The starting design is a 63-residue minibinder that sits within the β-sheet of its target, the putative ABC transporter ATP-binding protein YxlF from Lachnospiraceae (the sequence may represent one domain). All structures and outcomes here come from computational prediction, and real binding may differ.

Target sequence: MGAIIETPSIYLDMTAEENLKIQYRILGLPSYDGLNDILKITGLEHTGKKKVKNFSLGMRQRLGIAAALAGDPDFLILDEPVNGLDPQGIIEIRELILRLNRKHQITFLISSHILDELSRLATHYGFIDNGQLVKEISQEELDAICGKCLRLEVTNVQNLALVLDRMKIDYNIISEQTADIFAKPSISELTLALLEEDCEIISMQERNESLESYYVSLIGGVKYE

Starting binder: MSFKEAARILIERLKEGPGIIFAFVKDEEEVEELRKALEEVAKEMGEKITFVVFSEEERRRRQ

Modelled complex:
């Protein structure tokens, strides 16, 4: 099996169908079988005589994926697939990727400098800084880190830790009086347990850790002396 | 490690089964560097991989 590296061209003065026919011809395919199915799955079957120059950016990006499907690929690498898209365009690309992955068994590698809703569909993540893969993590592992947390300020973080260990609640100590806990316990139960250890809650705030914040922490590090 | 070593790890992960792998880099320049490395590694490994490029420079060229 030889390597075939393909980056399909898109012709702005042509229709979606004409672009796909050109791609079929470039690939040497003997017929246009499957072309209409590609238009359908990419949501372009109703574009008719509309020239690609009059497509939205999202439509052009879906056409790029459509052209790639002509070769019946097992693997697609998408380079910046949501850059410049509005929220609706991002949703449409996300749903297309999911359909192709689930129903056509296409495996994707998506590269981007933008962490957004598209990144949330991934099963695996690679975070790269200056050519170094600084972190490789599964979706499940990342959800444990970036899930909802409760930031607590307390009178004694060491006594908080004792209570949290006893309650089997995961946490991260931020400072001498501050911790993040990664659970949503009964607040009354937590408060009573802390009082038994001479610990009081000063403040409490729900937080959502973003993928962007996580990435910044990986490359910048926390530098406190 | 280099972009080429990162690309090798990512392509090996890609081959482990049907999935969706997200590779995050800090800016558009690094996206381009990663893309070039992925193309090189895919060729070396003999993998049939199709690239769809959506970078701003590529978009302008296609308009």
């Amino acid at each position: 099996m030889g390597a075939i590296i393909e980056t399909p061209s898109i012709y702005l003065d042509m229709t979606a169908e004409e672009n796909l026919k050109i791609q079929y011809r470039i690939l040497g395919l003997p017929s246009y079988d499957g072309l209409n199915d590609i238009l359908k799955i990419t949501g372009l079957e109703h574009t008719g005589k509309k020239k690609v120059k009059n497509f939205s950016l999202g439509m052009r990006q879906r056409l790029g994926i459509a052209a790639a499907l002509a070769g019946d690929p097992d693997f697609l690498i998408l380079d910046e697939p949501v850059n410049g898209l509005d929220p609706q365009g991002i949703i449409e690309i996300r749903e297309l990727i999911l359909r192709l992955n689930r129903k056509h068994q296409i495996t994707f590698l998506i590269s981007s400098h933008i962490l957004d809703e598209l990144s949330r569909l991934a099963t695996h993540y690679g975070f790269i800084d200056n050519g170094q893969l600084v972190k490789e993590i599964s979706q499940e592992e990342l959800d444990a880190i970036c899930g909802k947390c409760l930031r607590l300020e307390v009178t004694n973080v060491q006594n908080l830790a004792l209570v949290l260990d006893r309650m089997k609640i995961d946490y991260n100590i931020i400072s001498e009086q501050t911790a993040d806990i990664f659970a949503k316990p009964s607040i009354s139960e937590l408060t009573l347990a802390l009082l038994e250890e001479d610990c009081e809650i000063i403040s409490m705030q729900e937080r959502n850790e973003s993928l962007e914040s996580y990435y910044v922490s990986l490359i910048g590090g926390v530098k406190y002396e | 490690m280099s972009f080429k070593e990162a690309a090798r790890i990512l392509i090996e992960r890609l081959k482990e089964g049907p999935g969706i792998i997200f590779a995050f880099v800090k800016d558009e320049e690094e996206v381009e560097e990663l893309r070039k490395a992925l193309e090189e590694v895919a060729k070396e490994m003999g993998e049939k991989i199709t690239f769809v490029v959506f970078s701003e420079e590529e978009r302008r060229r296609r308009q």

The binder's first strand, Ile20 to Val25, runs between two target strands, pairing with Phe108 to Ser112 on one side and His124 to Ile128 on the other. Its second strand pairs with target Phe75 to Asp79, and its first two helices rest against the sheet. Each variant is compared with the baseline, the best design so far.

## Variant 1

Met1Phe/Ala23Val/Lys26Val leaves predicted affinity about level, so the baseline stays. Binder Val23 keeps its backbone pairing and trades target Ser111 for the nonpolar Leu109 and Ile128, while Phe1 extends to target Asn130 and Gly131. Val26 loses lysine's hydrogen bond to target Asn130 but reaches Ile219. Gains and losses may cancel.

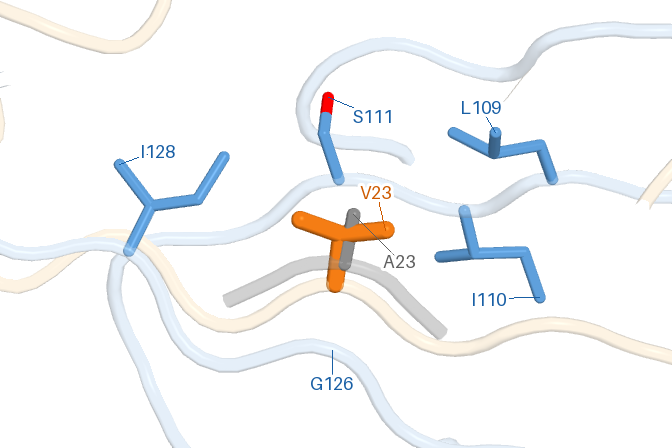
Ala23Val near target Leu109, Ser111 and Ile128, with the old side chain gray, the new one orange and target residues blue. In every panel, a dashed line is a polar contact in that particular model; only those that persist from model to model count as bonds in the text.

## Variant 2

Lys26Leu/Val52Phe comes out behind in the prediction and is dropped. Binder Val52 lies against target Gly64, Ile65 and Leu78, whereas phenylalanine retains only Gly64, suggesting a poor fit for the ring. Leu26 also forfeits the hydrogen bond to target Asn130, though so does valine in variant 1.

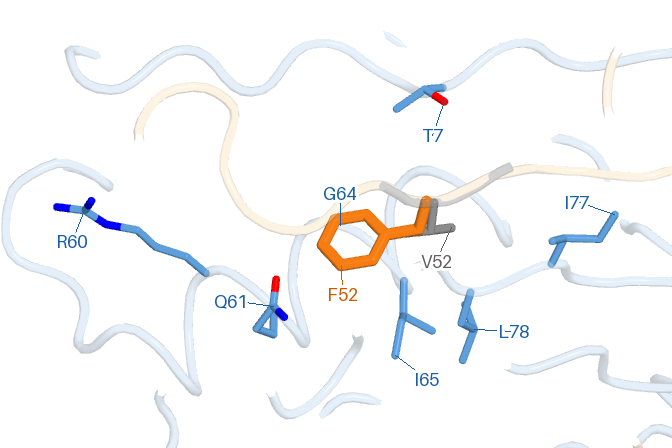
Val52Phe beside target Gly64, Ile65 and Leu78.

## Variant 3

With Leu14Met/Arg62Trp, predicted affinity increases, and this becomes the baseline. The binder's flexible Met14 stays against target Phe75, Thr107 and Leu109 and reaches Ile77. Arg62 only grazes the target, but Trp62 lies against its Ile10 and Arg60. Either mutation could help by burying nonpolar surface.

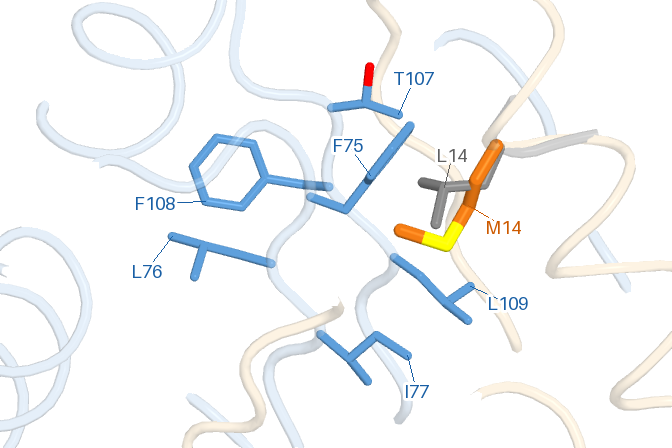
Leu14Met among target Phe75, Ile77, Thr107 and Leu109.

## Variant 4

Phe3Trp/Pro18Gly/Phe22Leu makes little difference to predicted affinity and is not kept. Binder Trp3 adds contact with target Ile128 but loses a backbone bond to Gly131, while Gly18 gains one to target Asn101. The smaller Leu22 still meets target Ile110 and Tyr125, exchanging Ser112, Leu115 and Ser119 for Leu118.

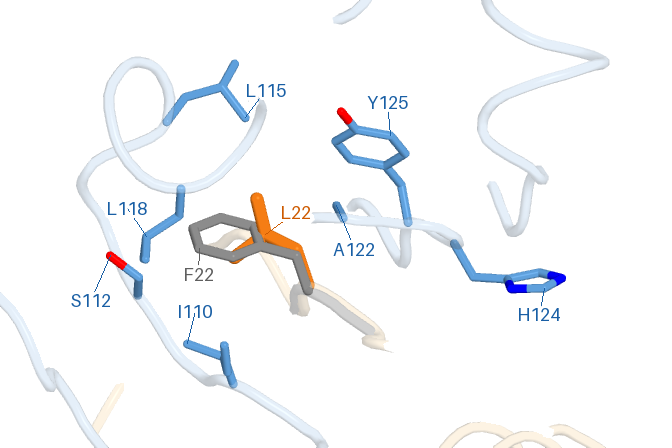
Phe22Leu near target Ile110, Leu115, Leu118 and Tyr125.

## Variant 5

Phe3Trp/Phe54Leu/Arg59Trp is computed to be strongly unfavorable and is discarded. The variant cannot be placed reliably, so its contacts are unknown. In the baseline, binder Phe54 fits among target Gln61, Ile65 and Leu78 to Pro81, while Arg59 has no consistent partner. Since Trp3 appears tolerated in variant 4, losing the ring at 54 or adding bulk at 59 is the likelier cause.

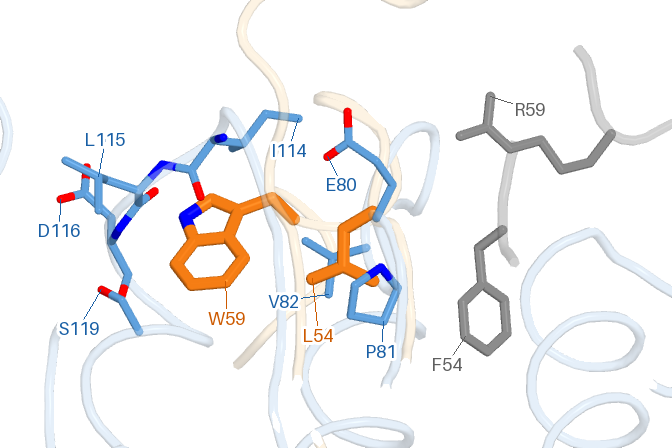
Phe54Leu/Arg59Trp laid onto the earlier design's pose, with target Glu80, Pro81, Ile114 and Leu115.

## Variant 6

For Phe22Trp/Arg35Lys/Glu39Asp, predicted affinity is lower, and the baseline holds. Binder Trp22 trades target Leu115 for Leu118 and may crowd this site inside the sheet. Lys35 loses arginine's salt bridge to target Asp79, another possible cost, while Asp39 settles against target Ile5.

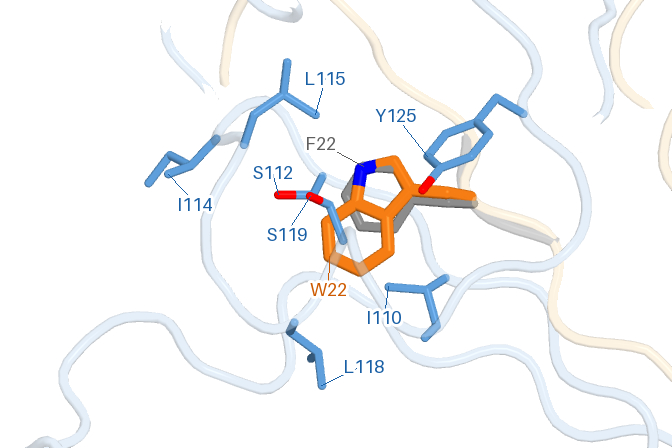
Phe22Trp among target Ile110, Leu115, Leu118 and Tyr125.

## Variant 7

Ile21Leu/Phe22Leu/Val53Ser comes out ahead in the prediction and is carried forward. Binder Leu21 keeps target Leu109 and adds His124 and Tyr125, touching both flanking strands. Leu22 sits as in variant 4. Ser53 offers a hydroxyl that valine lacks and hydrogen-bonds to target Asp79. Because Leu22 brings no evident gain in variant 4, positions 21 and 53 are the more plausible contributors.

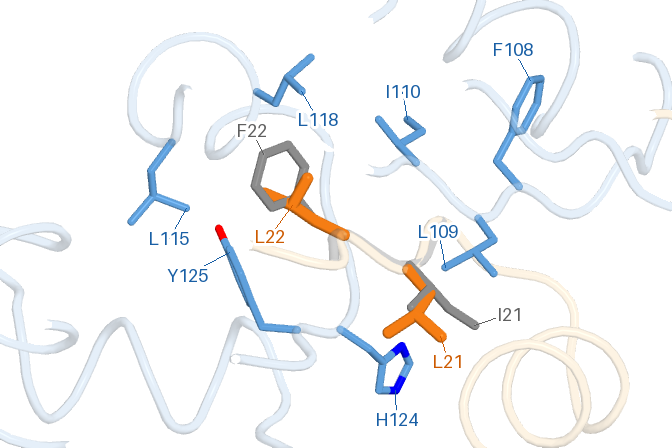
Phe22Leu/Ile21Leu with target Leu109, Ile110, Leu118, His124 and Tyr125.

## Variant 8

Predicted affinity decreases sharply with Leu10Ile/Ile20Tyr/Leu34Ile, which is set aside. Binder Ile20 nestles among target Asn101, Phe108, Leu121 and Ala122. Tyrosine touches only target His124 and loses the backbone pairing, as though too large for the pocket. Binder Ile10 also lets go of target Leu109 and Leu133, and Ile34 of target Ser111.

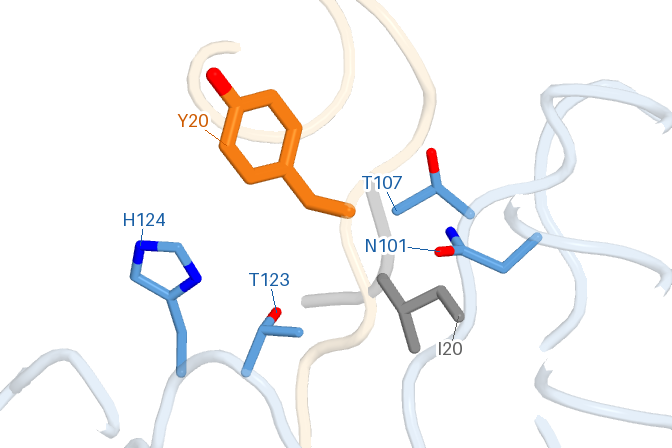
Ile20Tyr near target Asn101, Thr123 and His124, with the old binder laid onto the new pose.

## Variant 9

Leu34Arg/Ser55Val falls far behind in the prediction and is not adopted. Binder Arg34 forms a salt bridge with target Asp79 but abandons leucine's contacts with Ser111 and Ile128. Val55 meets target Glu80. The ion pair probably cannot repay the disruption of a tightly packed, largely nonpolar site.

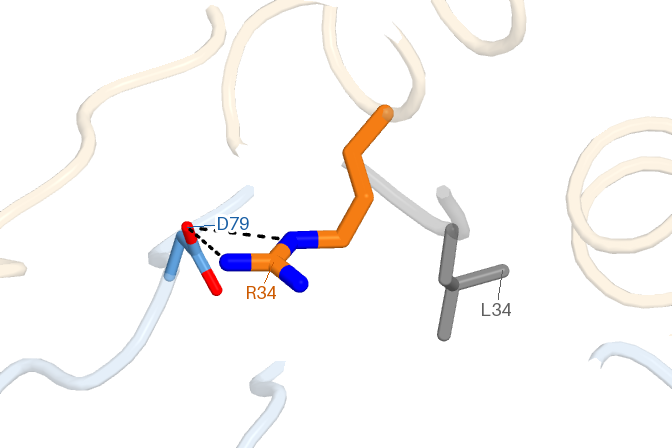
Leu34Arg and target Asp79, with the old binder laid onto the new pose.

## Variant 10

Phe3Leu/Leu10Phe/Asp27Val is computed to be unfavorable, leaving the baseline in place. Binder Leu3 loses target Asn130, and the larger Phe10 shifts from target Leu133 toward Gly126 and Ile128. Position 27 remains peripheral. The first helix may sit less well, but the contacts give no clear explanation.

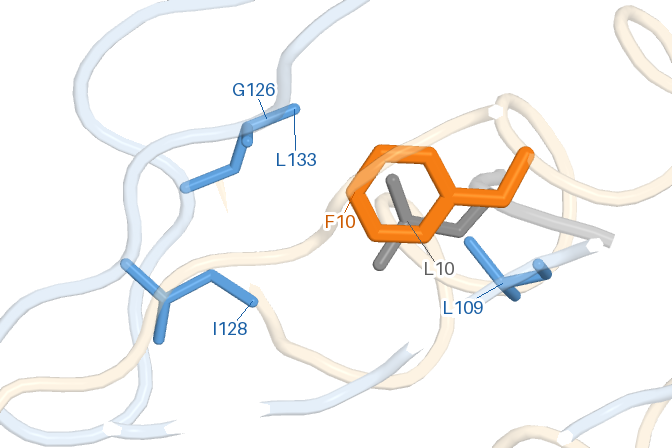
Leu10Phe among target Leu109, Gly126, Ile128 and Leu133.

## Variant 11

Predicted affinity decreases with Leu22Phe/Trp62Arg/Gln63Arg, so it is not retained. Binder Phe22 regains target Ser112 and Leu115, but the tail comes loose. Arg62 gives up tryptophan's contacts with target Ile10, Leu12, Leu57 and Arg60, and Arg63 loses the backbone bond to target Ile10. That detachment is the likeliest cost.

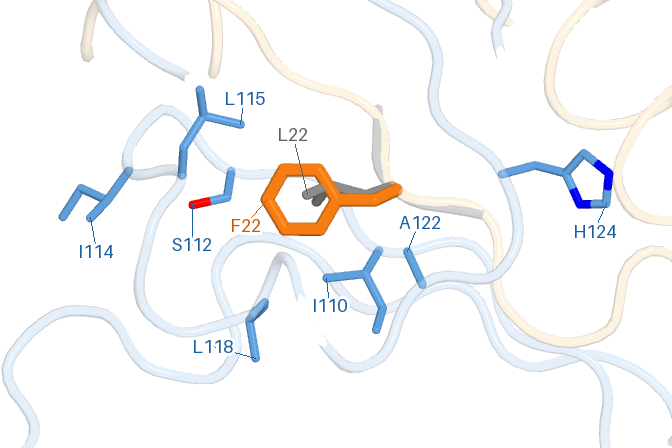
Leu22Phe near target Ile110, Ser112, Leu115 and Leu118.

## Variant 12

Leu21Ile/Phe24Trp/Glu28Arg has lower predicted affinity and is dropped. Binder Ile21 no longer reaches target His124 and Tyr125, consistent with leucine suiting this site. Trp24, although larger than phenylalanine, loses target His113 and Ile114. Arg28 rests on target His113 just as glutamate does.

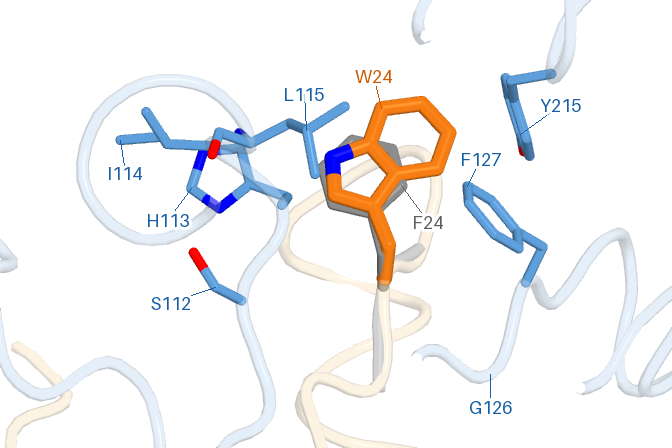
Phe24Trp beside target His113, Ile114, Phe127 and Tyr215.

## Variant 13

With Pro18Gly/Glu30Gln/Thr50Ala, predicted affinity is higher, and the variant becomes the baseline. Binder Glu30 lies near the like charge of target Asp129, whereas neutral Gln30 hydrogen-bonds to both Asp129 and Asn130. Relief of that repulsion is a plausible benefit. Gly18 again bonds to target Asn101, and Ala50 keeps its strand pairing while trading target Ala68 and Leu76 for Pro73.

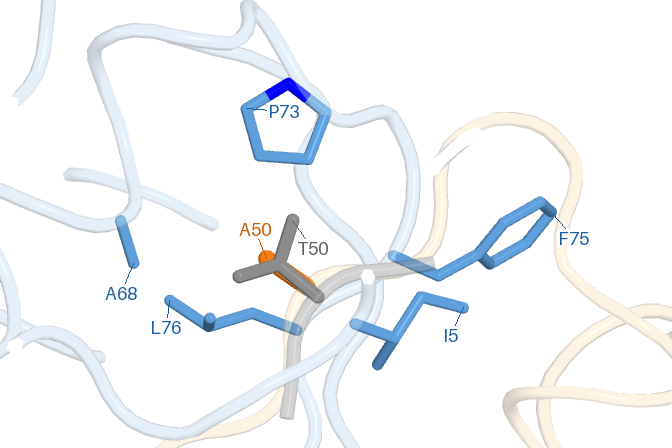
Thr50Ala near target Ala68, Pro73 and Leu76.

## Variant 14

Ile20Tyr/Arg59Lys is computed to be highly unfavorable and is discarded. Binder Tyr20 reaches target Leu98 but loses Ile97, Phe108 and the backbone bond to His124. Lys59 keeps its hydrogen bond to target Asn83 while leaving Leu57. Together with variant 8, this suggests that tyrosine disturbs strand pairing at position 20.

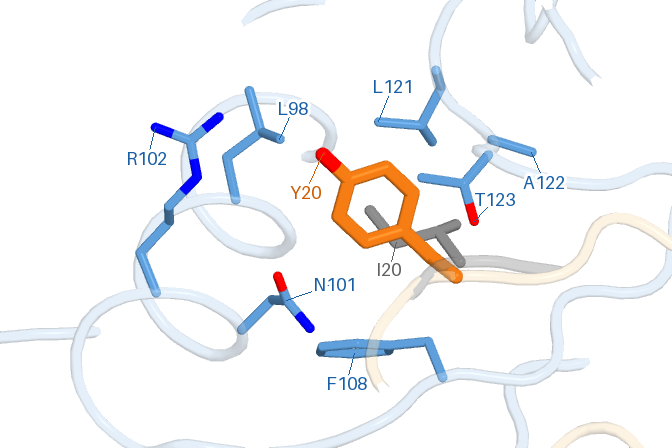
Ile20Tyr among target Leu98, Asn101, Phe108 and Leu121.

## Variant 15

Predicted affinity is essentially unchanged by Ile49Met/Arg59Val, and the baseline stands. Binder Met49 covers target Phe75 and Ile77 as isoleucine does. Val59 loses the bond to target Asn83, which binder Phe54 now engages through its backbone. Arginine seems dispensable here, further implicating Tyr20 in variant 14.

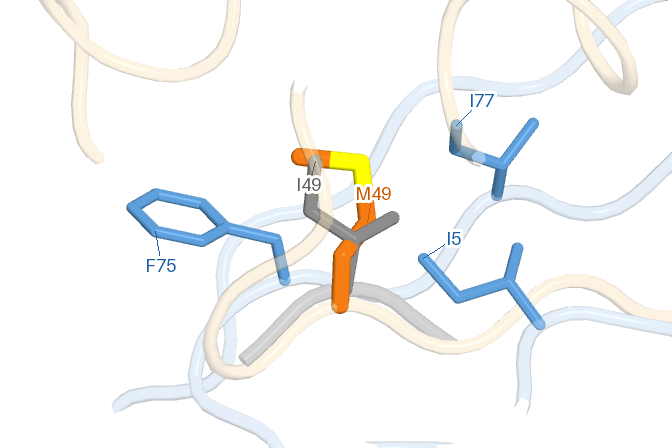
Ile49Met against target Phe75 and Ile77.

## Variant 16

Arg35Ile/Lys48Asn comes out behind in the prediction and is not kept. Binder Asn48 preserves the backbone bonds but cannot replace lysine's salt bridge to target Asp72. Ile35 still touches target Asp79, now without a complementary charge. Both mutations remove positive charge beside acidic residues, which may explain the result.

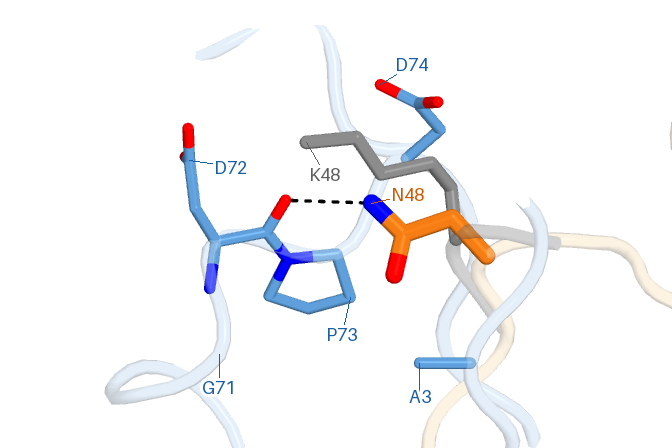
Lys48Asn near target Asp72, Pro73 and Asp74.

## Variant 17

For Lys15Phe/Ile49Ala/Phe51Ser, predicted affinity is much lower, so the baseline remains. Binder Phe15 touches target Phe75 as lysine does. Ala49 and Ser51, however, leave target Phe75 and Ile77, and their backbone pairs with target Ile5 and Thr7 instead. Small side chains apparently cannot hold the second strand in place.

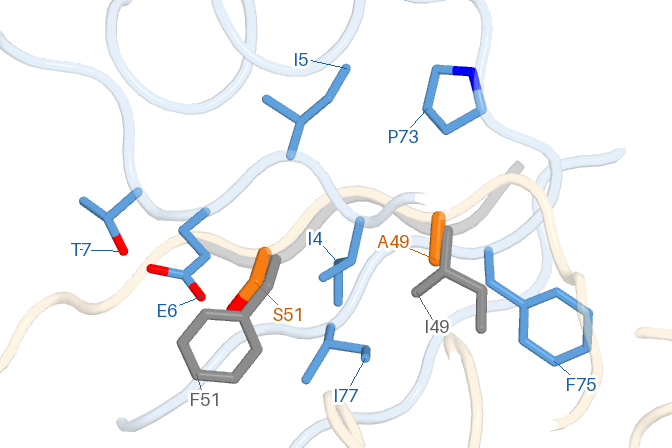
Phe51Ser/Ile49Ala with target Ile5, Thr7, Phe75 and Ile77.

## What the target wants

The best design is variant 13, which accumulates Leu14Met/Pro18Gly/Ile21Leu/Phe22Leu/Glu30Gln/Thr50Ala/Val53Ser/Arg62Trp. It comes out far ahead of the start in the prediction, with a confidently modelled interface.

Final binder: MSFKEAARILIERMKEGGGILLAFVKDEEQVEELRKALEEVAKEMGEKIAFVSFSEEERRRWQ

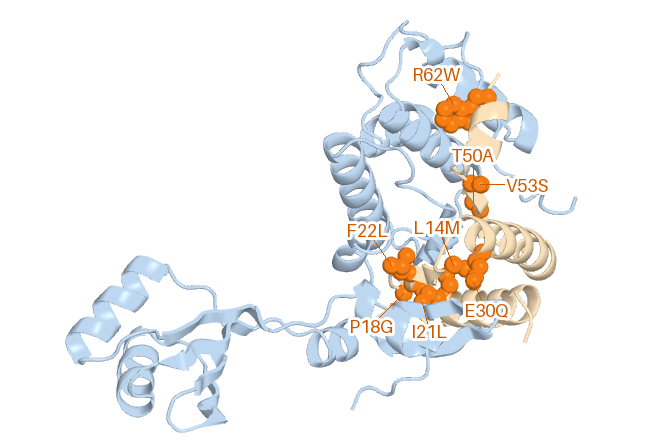
The final complex, with the target pale blue, the binder pale orange and side chains that differ from the start as orange spheres.

The predictions favor a binder that completes the target's sheet with well-fitted nonpolar side chains, although mutations made in groups leave individual contributions uncertain. The first strand carries Ile20, Leu21, Leu22 and Phe24. The second needs substantial hydrophobic residues at 49 and 51 over target Phe75 and Ile77, followed by compact Val52 and aromatic Phe54. Binder Leu10, Met14 and Leu34 pack against the sheet, and Trp62 holds the tail.

Around this core, the favored polar residues complement the target's aspartates: binder Gln30 by Asp129, Lys48 by Asp72, and Arg35 and Ser53 by Asp79. The changes to avoid, according to the predictions, are tyrosine at binder position 20, larger rings at 22, 24 or 52, a charge at 34, and shrinking 49 and 51 together.